User: The target is a DUF309 domain-containing protein from a Marinimicrobia bacterium.

Target sequence: MKLKSEILDKDDLIQEDLFLRGVKAFNERDFFEAHELWEELWSEYNLSDRIFVQGMIQAAVGFYHLFTDNLKGAKSLIQKSLNKLHNGSETIQWSKIHRNIDVEAFVKRLNICLEKLMVISDCSEFNLELVPSIVFTSKSNDG

Starting nanobody, numbered sequentially along the chain: EVQLVESGGGLVQAGGSLRLSCVASGITLDKGGSAWYRQPPGNERDWVATIILGSIIYADSVKGRFTVSRDNAKNTLYLQMNSLEPEDTATYYCWDYANRIWGQGTLVTVSS

Predicted starting complex, target first:
């Protein structure tokens, strides 16, 4: 237990670093980098929340497509992301807050983005102010 | 063959203005997104602004002071910086999302 705990603590630090660097990249609109960091996290570690991380990867890829003028890809990946993140009362549910981020707010914004993507015919019609930022939420982090 | 070249950096007094240019060659900037990033001395690279087909978003720290524009005929991305503060001191880079390339950067130093 102690040796396994010490090993997991080191792996936990690496995993947390990958996730948080992905959040920073996403919020800085470097969606390709966000996807790479989270894909490393997803592929190299045995995560209890693999579906959540995969949903985050797909959001990043979706906005990468939006930012590279690929409307079809943007719609497809944002939808796939929502399917993984908007997973209500099922056993692999994400709370409103997961990994210290406001998942509820993020999902609400993704839904708004998808609604707009579904009714436009070109990426230039999309209001970029709708692109979400990932918000940390904790009473201690707010201070 | 494919490159982004920033220019227009220099030393400027706090409260001043500067206009940066990023000229693309070997690629076109007329589709997809382009962005400005900056790297303060000794720090990580930070996002400044993104433009896609005339739609623009800015980082909160520069909103209202910086303006991005793109001239597709000249294949050039611009960053107009007003009300400069010492915290804006950084090497500024342009970025092309589709080709995933950076320019070499142009240094902006804001003295107070």

Reply: Every structure and binding outcome here comes from prediction, not measurement.

User: What does S55I, in the binder's CDR2, do?

Reply: S55I is expected to hurt. Neither the starting design nor this candidate can be placed reliably on the target, so contacts cannot explain why a branched hydrocarbon fares worse than a small polar side chain. S55 stays.

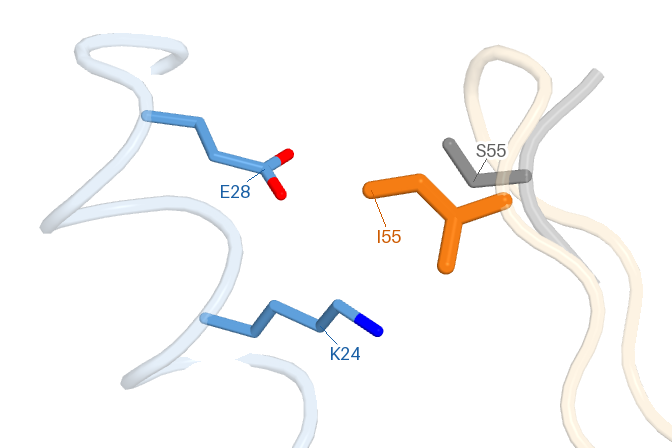
S55I near target K24 and E28, with the old binder laid onto the new pose, the old side chain in gray, the new one in orange and target residues in blue. In every panel, a dashed line is a polar contact in that particular model; a bond that most other predictions lack is treated as absent in the text.

User: What about I52L, in the same loop?

Reply: I52L is predicted to improve binding, and it becomes the running best. The binder now has a well-defined placement, with L52 against target L66, F67 and L128. The two side chains are isomers, so leucine's later branch point probably fits this hydrophobic patch better.

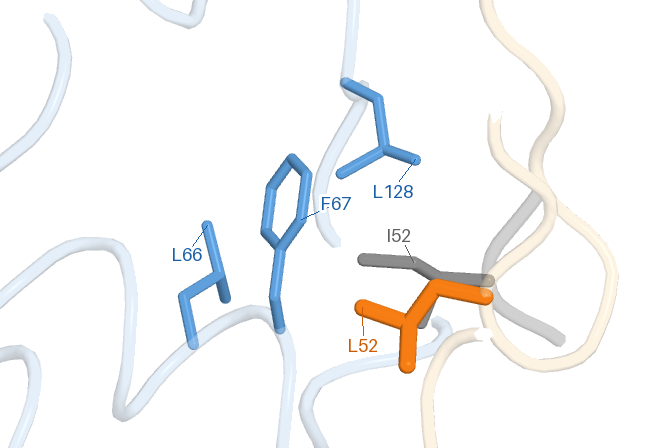
I52L with target L66, F67 and L128.

User: How does A98L in CDR3 fare?

Reply: The modelled interaction gets stronger, and A98L is carried forward. Alanine only grazes target Y64 and T68, whereas leucine rests against T68. The longer side chain plausibly fills space that a methyl group leaves open.

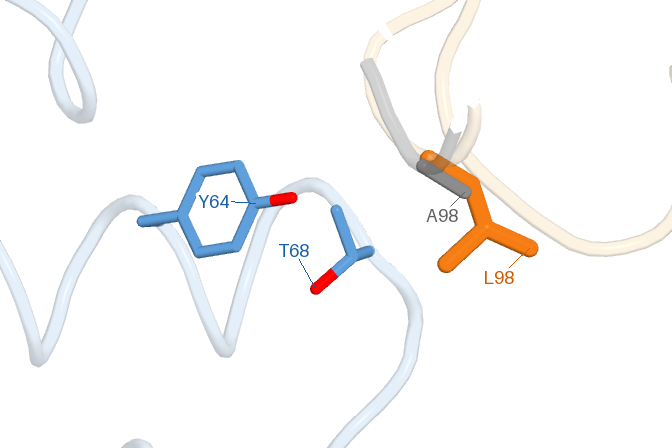
A98L with target Y64 and T68.

User: With L98 in place, what happens on reverting through L52I?

Reply: L52I is predicted to impair binding, so leucine stays. In the running best, binder L52 lies against target C123 and L128, while isoleucine meets F67 and L128. Both make nonpolar contacts, which again suggests that shape accounts for the difference.

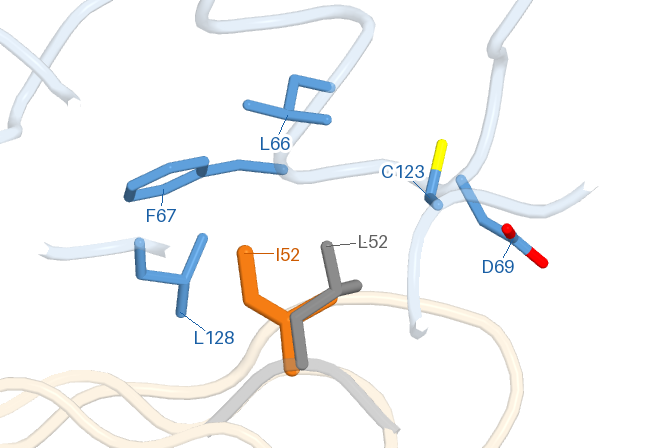
L52I with target L66, F67, D69, C123 and L128.

User: And G33A in CDR1?

Reply: G33A is predicted to be tolerated, with no clear gain, and the running best keeps glycine. Either residue forms a main-chain hydrogen bond with the backbone of target F67. Alanine also leans on F67, but that extra contact makes no evident difference.

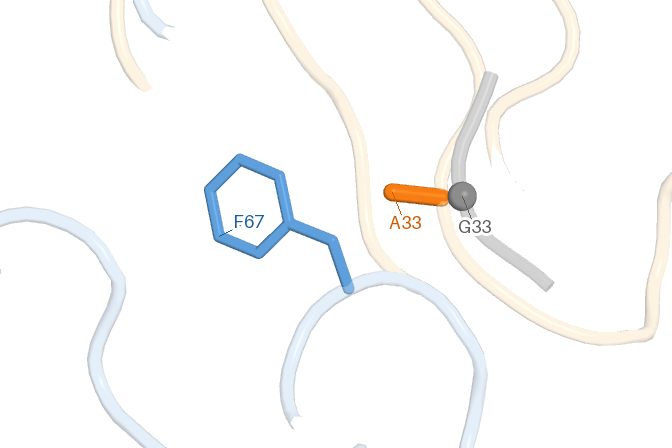
G33A with target F67.

User: What does L52E do?

Reply: L52E is predicted to be severely damaging and is dropped. Leucine sits against target C123 and L128, but with glutamate the binder has no dependable placement. A likely reason is the cost of stripping water from a carboxylate to press it against nonpolar side chains.

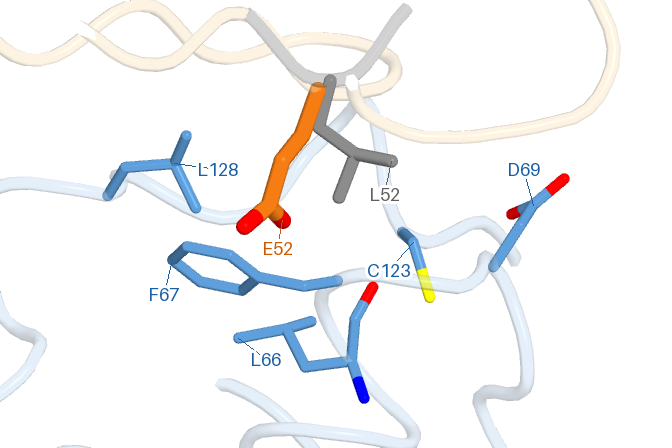
L52E laid onto the earlier design's pose, with target L66, F67, D69, C123 and L128.

User: How about Y97F in CDR3?

Reply: The modelled interaction gets much weaker, so Y97 stays. This binder tyrosine hydrogen-bonds to the backbone of target R29, lies against F67, and bonds through its own backbone to Y64. With phenylalanine, no reliable arrangement emerges. Only the hydroxyl is removed, which points to the R29 bond as an anchor.

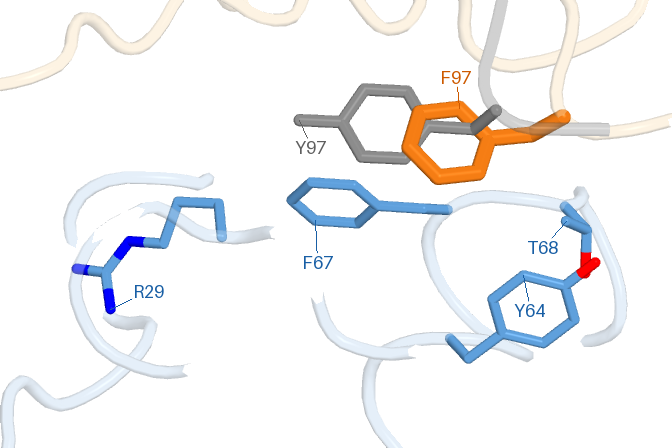
Y97F with target R29, Y64, F67 and T68.

User: What is the outcome for K31V in CDR1?

Reply: K31V is expected to hurt and is not kept. Lysine brushes target T68 and D69, while valine makes no consistent contact. Losing a positive charge near the acidic D69 may matter, although such light contacts leave that uncertain.

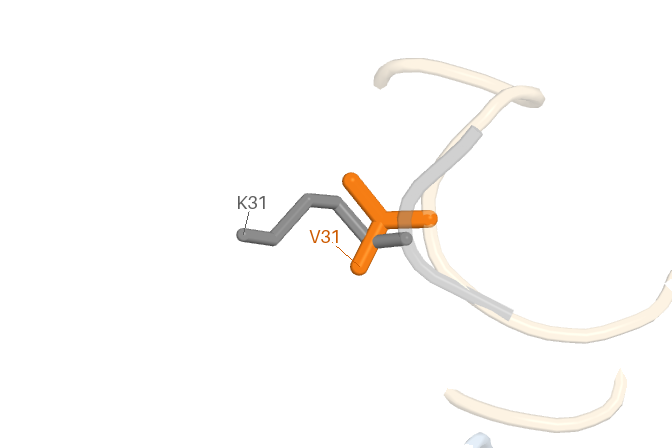
K31V, with no target residue close enough to be drawn.

User: And I56T in CDR2?

Reply: I56T is predicted to be advantageous and joins the running best. Both residues only skim target L128, but their neighbours shift. Binder L53 takes over from L52 against target C123, and binder S55 gains a hydrogen bond to the backbone of target S124. The smaller, more polar threonine may act indirectly, by letting the loop settle differently.

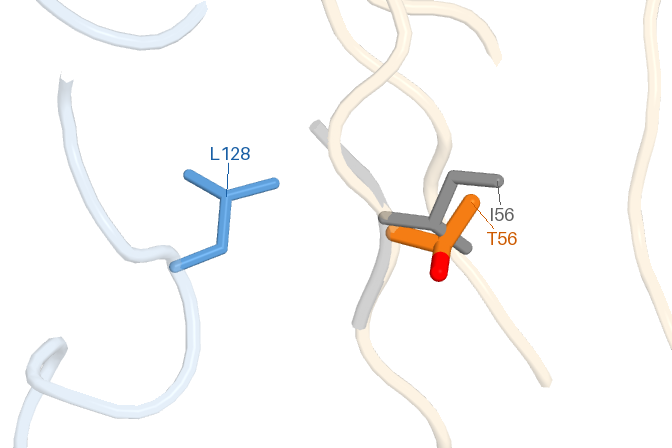
I56T with target L128.

User: What about I57L, next door?

Reply: I57L is predicted to leave binding about the same, so I57 remains. Either isomer lies against target L128 and E129, suggesting that the branch point matters little here. Binder S55 loses its bond to the target S124 backbone at no apparent net cost.

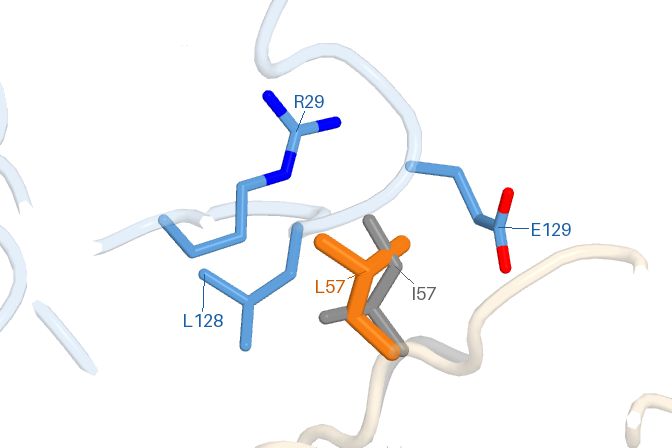
I57L with target R29, L128 and E129.

User: How does L53Y in CDR2 fare?

Reply: L53Y is predicted to improve binding greatly, giving a new running best. Tyrosine keeps leucine's contacts with target C123 and S124, and adds both packing and a hydrogen bond with D69. A ring with a polar tip plausibly suits this partly polar surface.

Other contacts move too. Binder S55 switches its hydrogen bond from the backbone of target S124 to that of L128, and binder Y37 and W47 lose contacts with target E28. The gain may therefore involve more than the D69 bond.

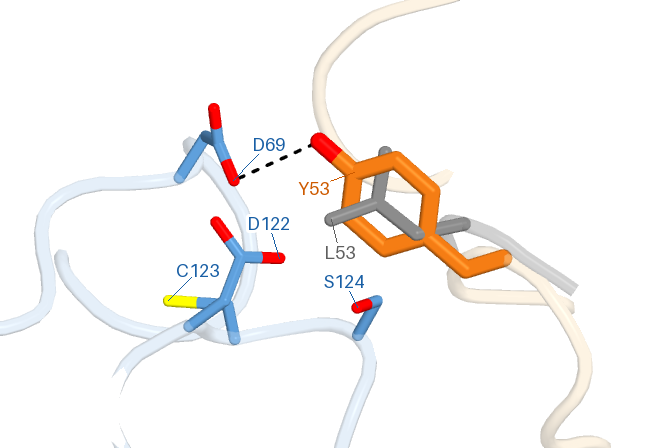
L53Y with target D69, D122, C123 and S124.

User: What happens with G33A/S34T/Y53G/I57S, spanning CDR1 and CDR2?

Reply: The combination is expected to help, and all four edits are carried forward. Binder A33 keeps the backbone bond to target F67 and adds packing there. Position 34 has no persistent target contact as serine or threonine. G53 gives up tyrosine's hold on target D69 and C123, and merely grazes S124. S57 still meets target L128 but loses isoleucine's contacts with R29 and E129.

Elsewhere, the backbone of binder W47 regains its bond to target E28, binder T50 settles against target L128, and binder L52 trades target F67 for C123. Smaller CDR2 side chains may let the binder reseat, but no single edit can take the credit.

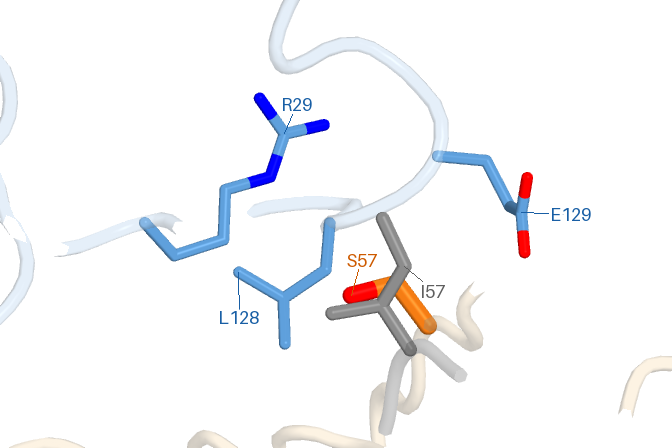
I57S with target R29, L128 and E129.

User: On that background, what does L52Y do?

Reply: The modelled interaction holds about steady, and L52 stays. Leucine contacts target L66, C123, S124 and L128. Tyrosine keeps the last three, lies against F67, and hydrogen-bonds to the backbones of L66 and D69. The site appears to have room for a ring, with the new bonds perhaps only repaying the cost of burying a hydroxyl.

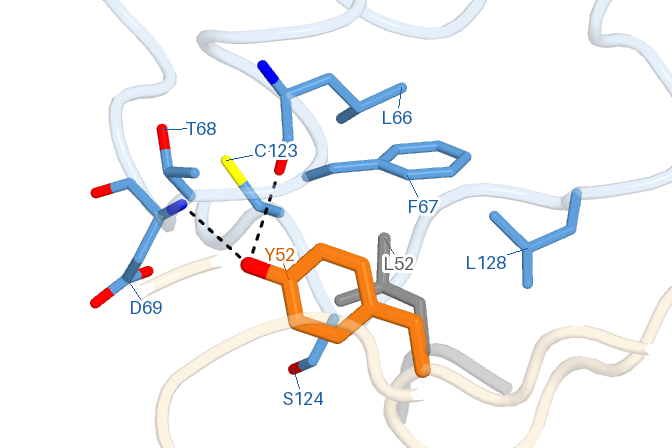
L52Y with target L66, F67, T68, D69, C123, S124 and L128.

User: And Y97L?

Reply: Y97L is expected to hurt badly, so tyrosine is retained. Leucine still reaches target F67 but cannot make the bond to the R29 backbone. Binder W47 also loses its bond to target E28, and binder L52 its contact with target S124. Together with Y97F, this suggests that hydrophobic packing alone is not enough here.

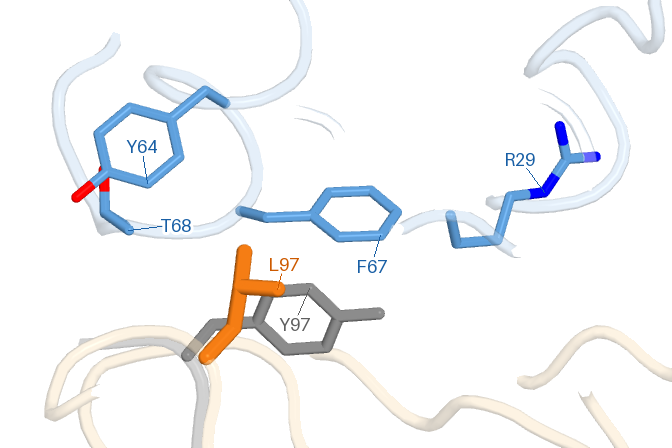
Y97L with target R29, Y64, F67 and T68.

User: What about T50S in CDR2?

Reply: T50S is predicted to be tolerated, though it does not displace the running best. Threonine rests against target F67 and L128, while serine, lacking the methyl group, only brushes them. That packing seems to contribute little.

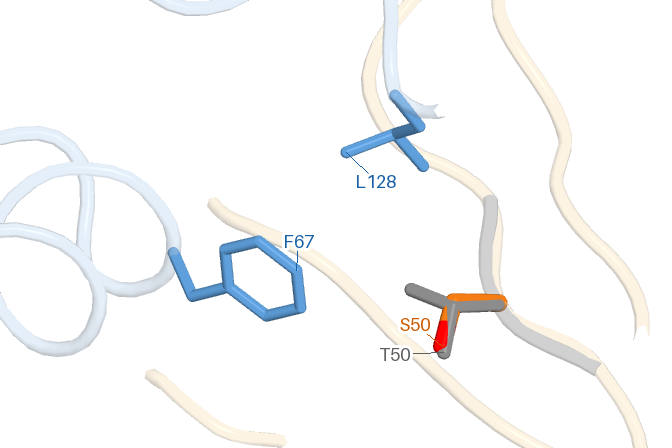
T50S with target F67 and L128.

User: How does S57G fare?

Reply: S57G is expected neither to help nor to hurt, and S57 stays. Serine's contact with target L128 fades to a light touch with glycine. In this design, the position appears to need little from its side chain.

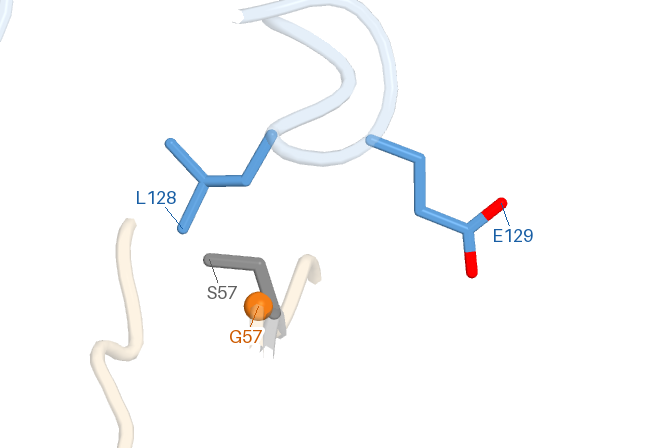
S57G with target L128 and E129.

User: What does I51L in CDR2 do?

Reply: Predicted binding is essentially unchanged, so I51 is kept. Both residues make only glancing contact with target L128, which may be why exchanging these isomers matters less here than at binder position 52.

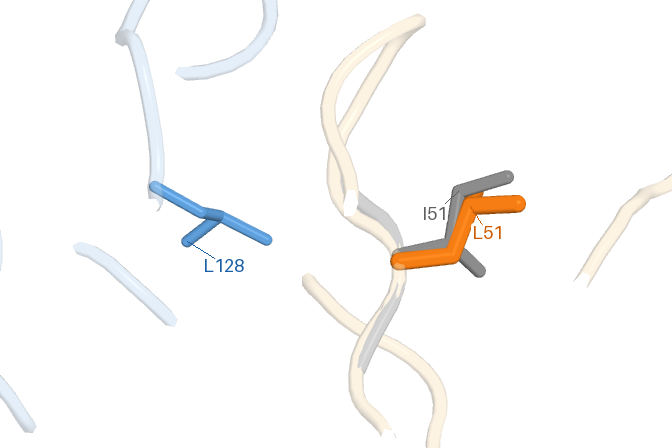
I51L with target L128.

User: And G54S, in the same loop?

Reply: G54S is predicted to be neutral, and glycine remains. Either residue just skims target S124, and the added hydroxyl finds no hydrogen-bond partner on the target.

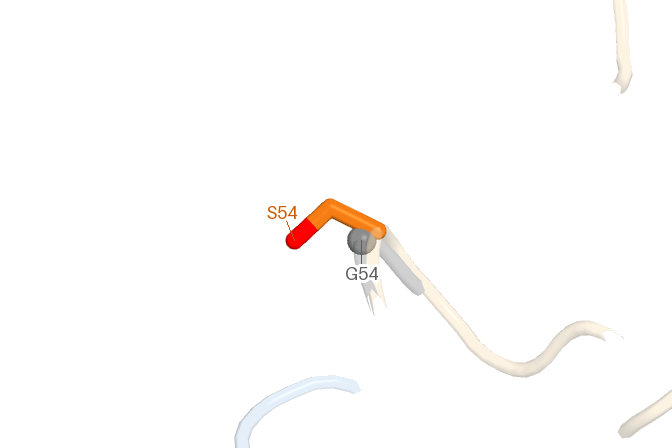
G54S, with no target residue near enough to be shown.

User: Which design is best overall?

Reply: It is the candidate that emerges from the four-edit combination. Relative to the start it carries G33A/S34T/I52L/L53G/I56T/I57S/A98L, and its modelled interaction is much stronger, with a confidently predicted interface.

Final sequence: EVQLVESGGGLVQAGGSLRLSCVASGITLDKGATAWYRQPPGNERDWVATILGGSTSYADSVKGRFTVSRDNAKNTLYLQMNSLEPEDTATYYCWDYLNRIWGQGTLVTVSS

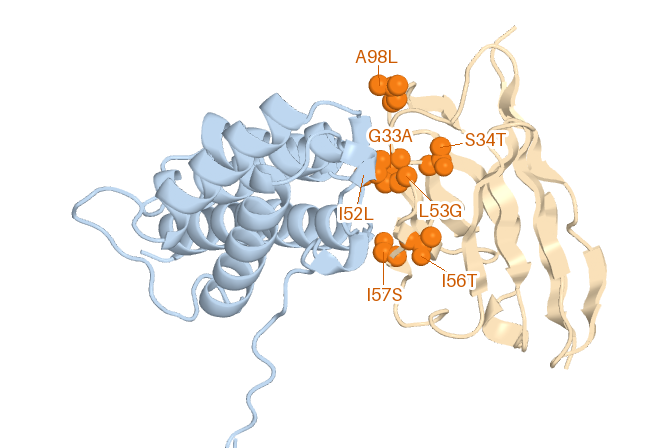
The whole final complex, with the target in pale blue, the binder in pale orange and side chains that differ from the start as orange spheres.

User: What does this target want from a binder?

Reply: The predictions favor covering the hydrophobic patch around target L66, F67, C123 and L128, with hydrogen bonds to the nearby target backbone. The clearest preference is for tyrosine at binder position 97, with its ring against target F67 and its hydroxyl bonded to the R29 backbone. Binder position 52 suits leucine or tyrosine, and position 98 favors leucine over alanine beside target T68.

Around that core, binder A33, S55 and Y37 bond to the backbones of target F67, L128 and E28, respectively, and binder K31 lies against target D69. In the framework, W47 bonds to target E28 and E44 forms a salt bridge with target K24, while D46 puts a like charge near target E28. No edit tests those framework positions.

Within CDR2, the predictions prefer threonine to isoleucine at 56 and tolerate modest changes at 50, 51, 54 and 57. At 53, tyrosine is strongly favored over leucine, yet glycine serves within the combined edit. The changes to avoid are glutamate or isoleucine at 52, valine at 31, loss of the tyrosine hydroxyl at 97 and, at least in the starting design, isoleucine at 55.